Designing a minibinder against a grass GDSL esterase/lipase

This site on a GDSL esterase/lipase from the Poaceae posed a mixed chemical problem. Its helices and strands presented mostly hydrocarbon side chains, which favor burial, while its backbone offered polar groups that need hydrogen-bond partners once water is displaced. Every structure and effect described here was computed rather than measured.

Target sequence: MRTMTAMAAALLLLAAAQAQARADPACYPRVFSFGDSLADTGNLLYLYGNDSYEAATRLPYGETYFHRATGRFSNGRLIVDFIAEALGLPFVPPYLSGRSAEDFAGGANFAVGGATALSPDFFWENGVPAFRADTVHLDMEMGWFRDLLGLLCPGDVADCMDMVSKSLFLVGEIGGNDYNLPLFYGVPFEKIHTFTPSIIAKISSTIAELVELGAKTLLVPGNLPIGCIPAYLTTNFLWMSWKICESFIMVW

Starting binder, 65 residues: GLRIERTDDGSLLIVLDDDGKNVIKVTPPPDDESNIIFIFPTDDEVITIEVIHSPDGVDVTVYRS

In silico complex, binder last:
Amino acid sequence: MRTMTAMAAALLLLAAAQAQARADPACYPRVFSFGDSLADTGNLLYLYGNDSYEAATRLPYGETYFHRATGRFSNGRLIVDFIAEALGLPFVPPYLSGRSAEDFAGGANFAVGGATALSPDFFWENGVPAFRADTVHLDMEMGWFRDLLGLLCPGDVADCMDMVSKSLFLVGEIGGNDYNLPLFYGVPFEKIHTFTPSIIAKISSTIAELVELGAKTLLVPGNLPIGCIPAYLTTNFLWMSWKICESFIMVW
Amino acid sequence: GLRIERTDDGSLLIVLDDDGKNVIKVTPPPDDESNIIFIFPTDDEVITIEVIHSPDGVDVTVYRS
């Protein structure tokens, strides 16, 4: 009966070898993501319906990987999708999908196409009267995160801070639309450039709030290169850096 | 192009170029610290700024790749 005992031992050795070949468990069981169109996995679609962001809802957006319109500003996956895949997590659900707390156990994505760091109030007070009142911005996304924490951690702040401390935070890309939208509204670039300290302060204060809530690991992509913005504004109003566009929108 | 990988120790690896020379390893900090990693791609390089908050203060390290 050599074959039965030898085959059982071989199967156990193969299973052990396969287990040894696998990387350790991922260090981050959850991803929380904030930002704009470079990270939006469908929130804009849920917020405004198909007519508000037709480019994100039409093929080829979503076609390459999902074979459907997804509300992504990409032909396939975004950087947040690649992060989730690498960590062995489900794709990070858009917060506005209306999912239950259970569905957000692996995290949530608050990013919205067209989102700014600064609020509409800032732009109205600083010479951008045409700025839309319904523009999503970091304070709104942060408010959604706080609401989600209330859902995930009802009643025990210590457990919430522990969960937050073990999560990976992706804050951005954000701040590009703080330039792009006023430029589209006809505001001179010299005026828009004066907003940069306020944009940085808002992003910094949002990071500080997350750290106060228990965040330990935050990844913060920088703004799009300024040279890229005018080219995209004259063609199709997509506010993405040249390198990011090549990596995420035009990957084939 | 940009790639996202997981290392053998479970950390996240962000590969910023095709030859793998520009990488960012993201791993959990010690319990009393936080790590904020800013990534600024330019035409010629990626500037990474690592900001570590601890009870002893704030440490800032700049990496150019």

In the starting model, the binder's fourth strand, Ser34 to Phe40, paired with the target backbone from Lys216 to Gly222. Binder Ile4, Arg6 and Leu12 rested against the target's helical residues between Ile79 and Leu87, while binder Gly10 and residues 26 to 28 met target Cys27 and Tyr28. Each variant was made by editing the current lead, initially this design, and was compared with it.

Ile36 to Glu and Ile37 to Leu were evaluated together, and the prediction was strongly unfavorable. In the fourth strand, Ile36 had rested on target Leu218, while Ile37 touched target Leu219 and made backbone hydrogen bonds with target Leu218 and Val220. The variant could not be placed reliably. A charge beside a leucine, or the loss of strand-favoring β-branched residues, could have been responsible.

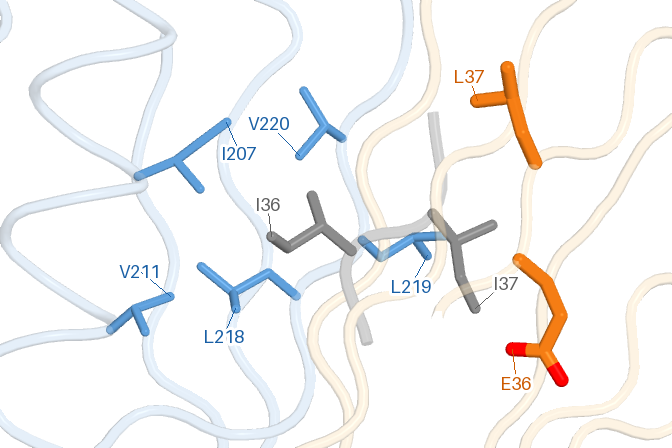
Ile36 to Glu and Ile37 to Leu are overlaid on the earlier pose near target Leu218, Leu219 and Val220, with old side chains gray, new ones orange and target residues blue. Only one of the repeated predictions is pictured each time, with dashes for its possible hydrogen bonds; the text counts only contacts that most of the models share.

With Glu5 to Met and Ile39 to Val, the modelled interaction was essentially undisturbed, and the lead stood. Position 5, in the first strand, only grazed target Ala86 in either form. Val39 kept the fourth strand's hydrogen bonds to target Val220 and Gly222, which use the backbone and presumably did not need the longer side chain.

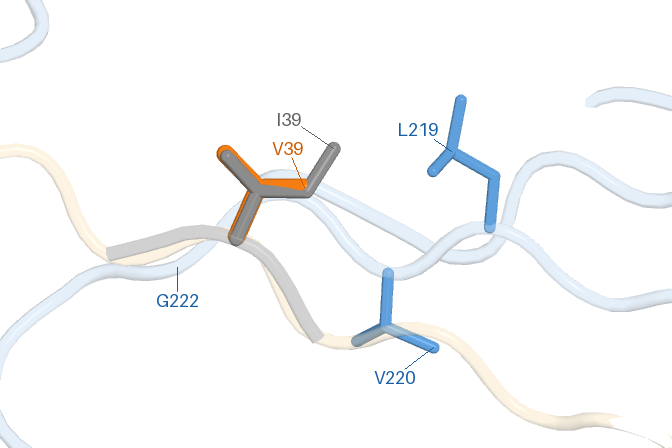
Ile39 to Val is shown near target Leu219, Val220 and Gly222, with the old binder overlaid on the new pose.

After Arg6 to Pro and Glu33 to Asp, the binder was predicted to hold on about as tightly as the current lead, which was retained. In the first strand, Pro6 kept the arginine's contact with target Ala86 but not with target Ala26, and loop residue 33 still just brushed target Lys216. Binder Ser11 and Leu12 gained contacts with target Cys27 and Ala86, respectively, perhaps offsetting those that binder Ile4 and Ile14 lost with target Phe82 and Leu219.

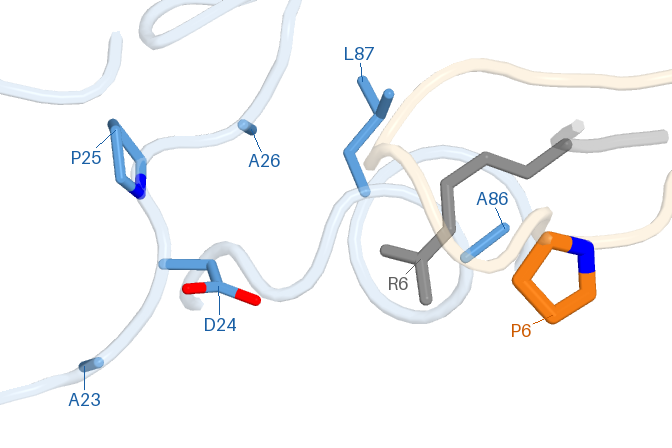
Arg6 to Pro is shown near target Asp24, Pro25, Ala26 and Ala86.

Arg6 to Val and Ile36 to Met were examined next, and predicted binding was greatly diminished. The original residues had touched target Ala26 and Ala86, and target Leu218, respectively; the variant had no dependable binding geometry. Methionine is hydrophobic but more flexible than isoleucine and may have supported the strand less well, though the edit at position 6 could equally have been the cause.

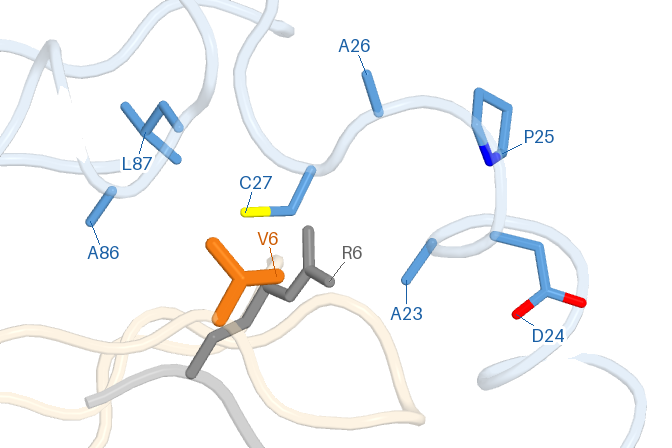
Arg6 to Val is shown near target Ala26, Cys27, Ala86 and Leu87.

With Ile37 to Gln and Phe38 to Leu, the binder was expected to rank far below the current lead, and its position on the target became uncertain. Ile37 had lain on target Leu219, and Phe38 on target Ile207 and Val220. A polar amide and a smaller side chain probably covered these hydrophobic residues poorly, but their effects were not separated.

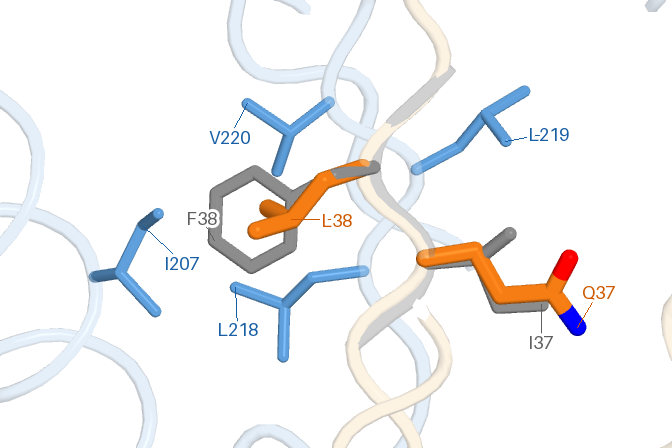
Ile37 to Gln and Phe38 to Leu are overlaid on the earlier pose near target Ile207, Leu219 and Val220.

With Ile14 to Tyr alone, the binder was predicted to grip the target much worse. Ile14 had reached from the second strand to target Leu219, and no convincing complex emerged with tyrosine. Its ring and hydroxyl may have been too bulky or polar for that space.

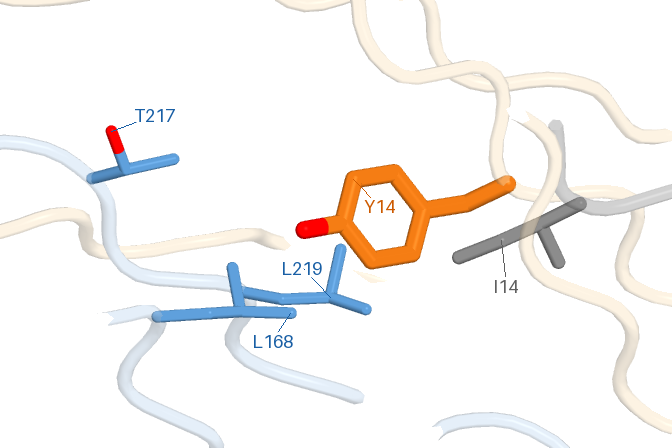
Ile14 to Tyr is overlaid on the earlier pose near target Leu168, Thr217 and Leu219.

Pro29 to Ser was evaluated, and the computed effect was strongly unfavorable, with no trustworthy pose. Pro29 had leaned on target Lys216 from the loop leading into the fourth strand. Serine offers less nonpolar surface and more backbone freedom, so the proline may have both supplied a contact and held the loop in shape.

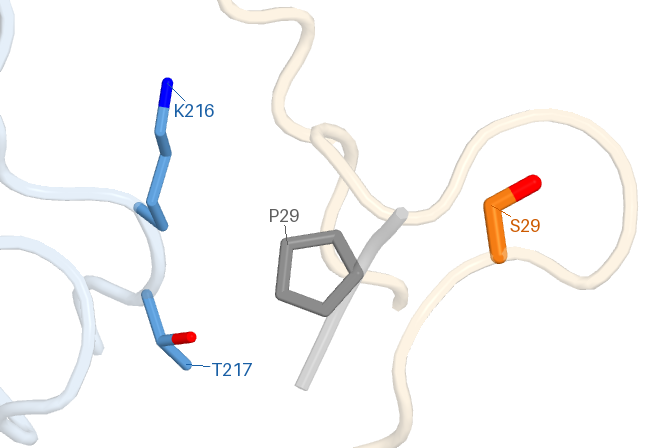
Pro29 to Ser is overlaid on the earlier pose near target Lys216 and Thr217.

Due to Arg6 to Phe, the modelled interaction was severely undermined. The ring still touched target Ala86 but exchanged target Ala26 for Gln20, and binder Ile4 and Ile14 lost target Phe82 and Leu219. The proline variant had tolerated those same losses, so they did not explain the drop. A bulky aromatic may simply have fitted this spot poorly.

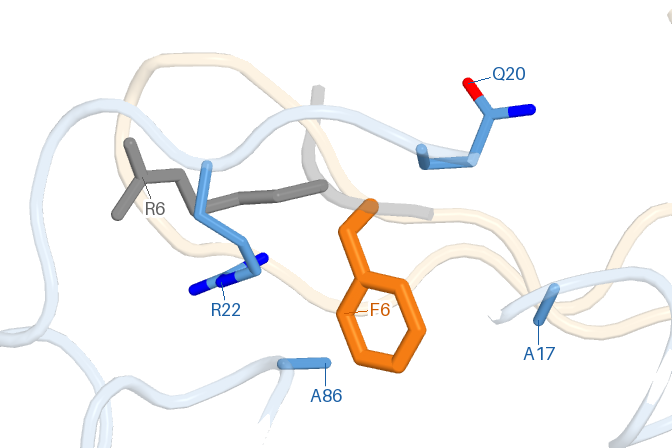
Arg6 to Phe is shown near target Gln20, Arg22 and Ala86, with the old binder overlaid on the new pose.

After Glu50 to Lys, the binder was predicted to hold on more tightly, and this variant became the current lead. Neither residue, in the fifth strand, made a lasting contact with the target, so contacts did not account for the gain. The charge reversal may have acted on the binder's own sheet or through longer-range electrostatics.

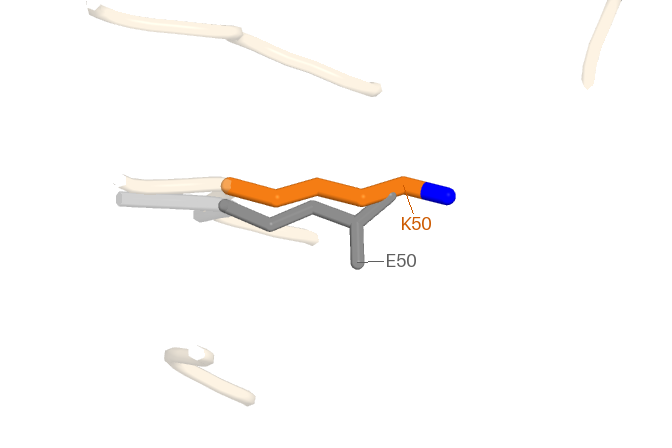
Glu50 to Lys is shown with the old binder overlaid on the new pose and no target residue close enough to draw.

Arg6 to Lys and Leu12 to Trp were examined together, and computed binding fell sharply. Arg6 had touched target Ala86, and Leu12, in the second strand, had sat against target Ile83 and Leu87. The variant found no reliable placement. Tryptophan plausibly crowded the helical surface, although the lysine's share was unknown.

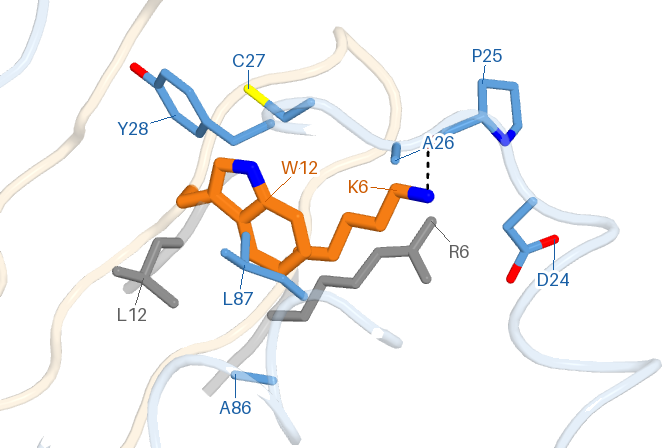
Arg6 to Lys and Leu12 to Trp are shown near target Ala26, Tyr28, Ala86 and Leu87.

With Val26 to Arg, the binder was expected to rank far below the current lead. From the third strand, Val26 had touched both target Tyr28 and Leu219, whereas the arginine variant could not be positioned with confidence. A long, charged side chain was probably hard to accommodate between those residues.

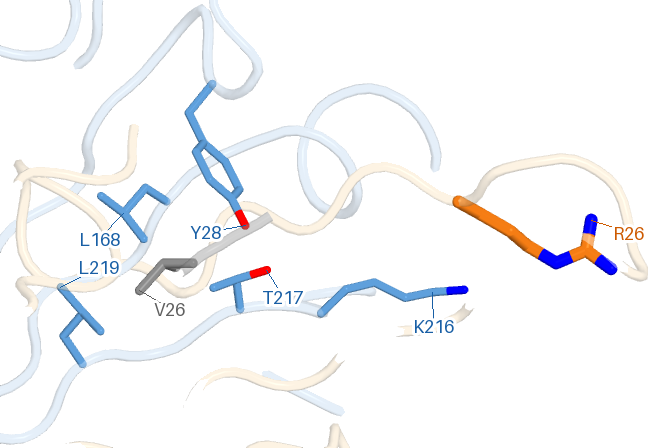
Val26 to Arg is overlaid on the earlier pose near target Tyr28, Leu168 and Leu219.

With Gly10 to Ala and Asp32 to Glu, the predicted grip was worse. Gly10, in the second strand, had made a backbone hydrogen bond with target Cys27, but Ala10 only skimmed target Pro25, Ala26 and Cys27. Loop residue 32 had no persistent target contact either way. This pointed to the added methyl group hindering the backbone's approach, though it was not tested alone.

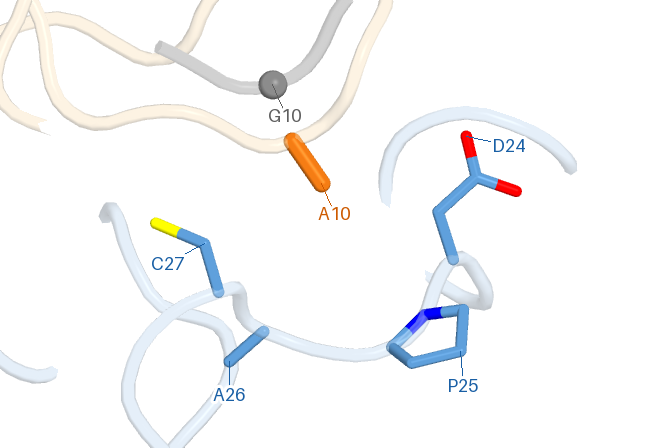
Gly10 to Ala is shown near target Pro25, Ala26 and Cys27.

Ser34 to Val and Phe40 to Tyr, at opposite ends of the fourth strand, were evaluated together, and the prediction was favorable. Val34 kept the contact with target Lys216 and added target Val211. Tyr40 retained the phenylalanine's contacts with target Gly222, Asn223, Ile226 and Trp252 and added target Leu224, while binder Ile36 lost touch with target Ile207. Wider hydrophobic coverage at either end may have helped, and both edits entered the current lead.

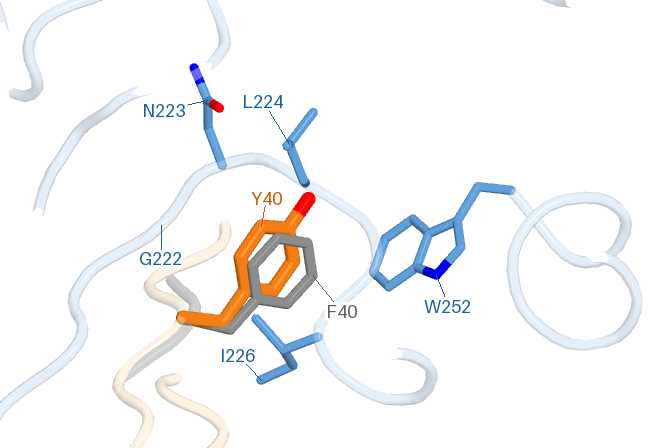
Phe40 to Tyr is shown near target Gly222, Asn223, Leu224, Ile226 and Trp252.

Due to Arg6 to Ile and Thr27 to Asp, the modelled interaction was greatly weakened. In this lead, Arg6 had hydrogen-bonded to the backbone of target Asp24; isoleucine could not, and touched target Ala86 and Leu87. Loop residue 27 kept its backbone hydrogen bond to target Tyr28. Among other shifts, binder Leu12 lost target Ile83, and binder Tyr40 traded packing on target Leu224 for a hydrogen bond to its backbone. Since proline had been tolerated at position 6, the missing arginine bond seemed an incomplete explanation, and the new negative charge may also have mattered.

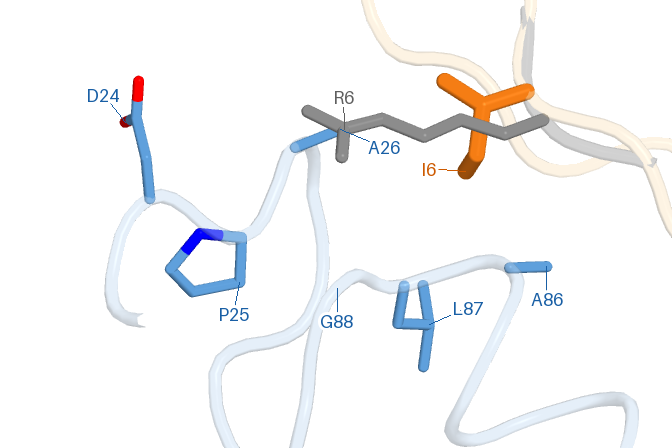
Arg6 to Ile is shown near target Asp24, Ala86 and Leu87.

After His53 to Ile, the binder was expected to hold on about as tightly as the current lead, and the edit was not kept. His53, in the fifth strand, had only grazed target Leu233, and isoleucine made no stable contact, so there was apparently little to lose.

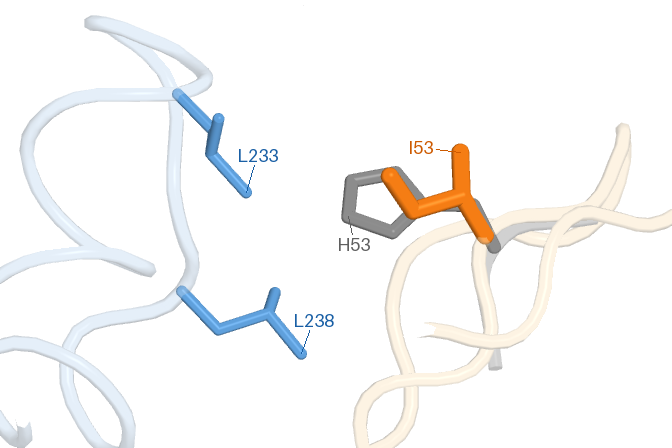
His53 to Ile is shown near target Leu233 and Leu238.

Glu33 to Trp and Tyr40 to Leu were examined next, and predicted binding was diminished. Residue 33 remained at the fringe of target Lys216. Leu40 kept target Ile226 and reached target Phe248 but gave up target Gly222, Asn223, Leu224 and Trp252. Losing the broad aromatic face was the likelier cause, though the pairing left this unproven.

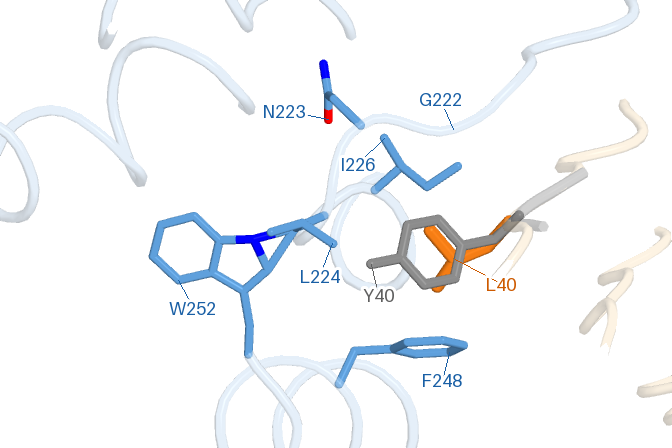
Tyr40 to Leu is shown near target Gly222, Leu224, Ile226, Phe248 and Trp252.

With Pro28 to Ile and Ile37 to Met, the binder was predicted to rank far below the current lead, and it adopted a different pose. Pro28, in the loop, had rested on target Cys27 and Tyr28, whereas Ile28 merely brushed target Val211. Met37 preserved the strand hydrogen bonds and the contact with target Leu219, adding target Ala16 and Gln20. Strand pairing at this position was apparently not enough once the loop had left its partners.

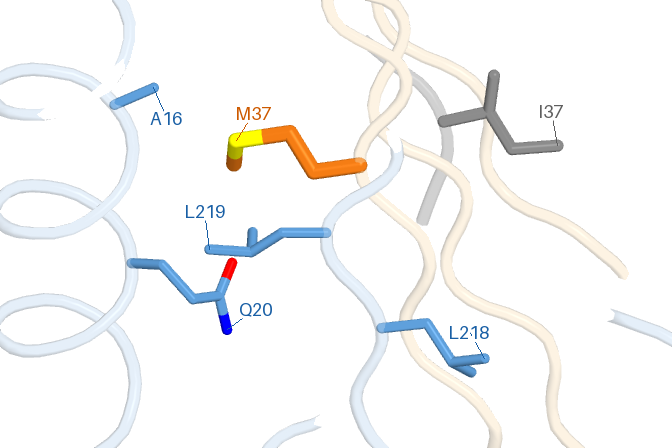
Ile37 to Met is shown near target Ala16, Gln20, Leu218 and Leu219, with the old binder overlaid on the new pose.

With Asn35 to Leu and Thr48 to Val, the predicted grip was better, and both edits were kept. Leu35 made the same backbone hydrogen bonds to target Lys216 and Leu218 as asparagine had, and residue 48, in the fifth strand, had no consistent target contact. Binder Tyr40 lost target Asn223 and Trp252, so the contacts did not explain the improvement. The new residues may instead have stabilized the binder's sheet.

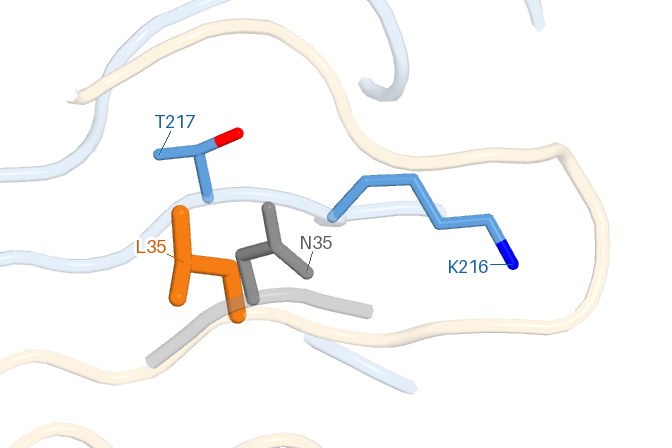
Asn35 to Leu is shown near target Lys216 and Thr217.

That variant was the best overall, with a confidently modelled interface and far better predicted binding than the start. It carried Ser34 to Val, Asn35 to Leu, Phe40 to Tyr, Thr48 to Val and Glu50 to Lys.

Final binder: GLRIERTDDGSLLIVLDDDGKNVIKVTPPPDDEVLIIFIYPTDDEVIVIKVIHSPDGVDVTVYRS

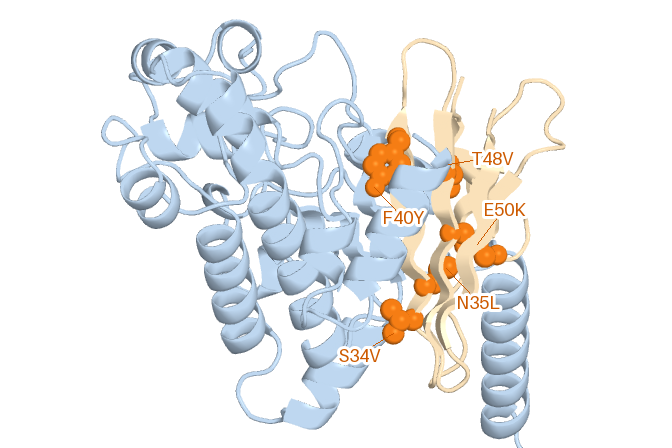
The final complex is shown with the target pale blue, the binder pale orange and the side chains that differ from the start as orange spheres.

Overall, the predictions favored a hydrophobic binder strand paired with the target backbone from Lys216 to Gly222. Binder positions 35, 37 and 39 supplied the hydrogen bonds, while Ile36, Ile37 and Phe38 covered target Leu218, Leu219 and Val220. The preferred strand had valine at 34, leucine at 35 and an aromatic at 40, with isoleucine or valine at 39, although these preferences all came from paired edits.

Around that strand, the models favored compact aliphatic residues at binder positions 12, 14 and 26, glycine at 10 beside target Cys27, and prolines at 28 and 29. Binder Ile4 and Arg6 lay against the target helix, and only the proline variant matched arginine at position 6. Lysine at 50 was favored without a steady target contact. The clearest things to avoid, each predicted to be very costly on its own, were phenylalanine at 6, tyrosine at 14, arginine at 26 and serine at 29. Every variant that altered Ile36, Ile37 or Phe38 also fared far worse in the predictions.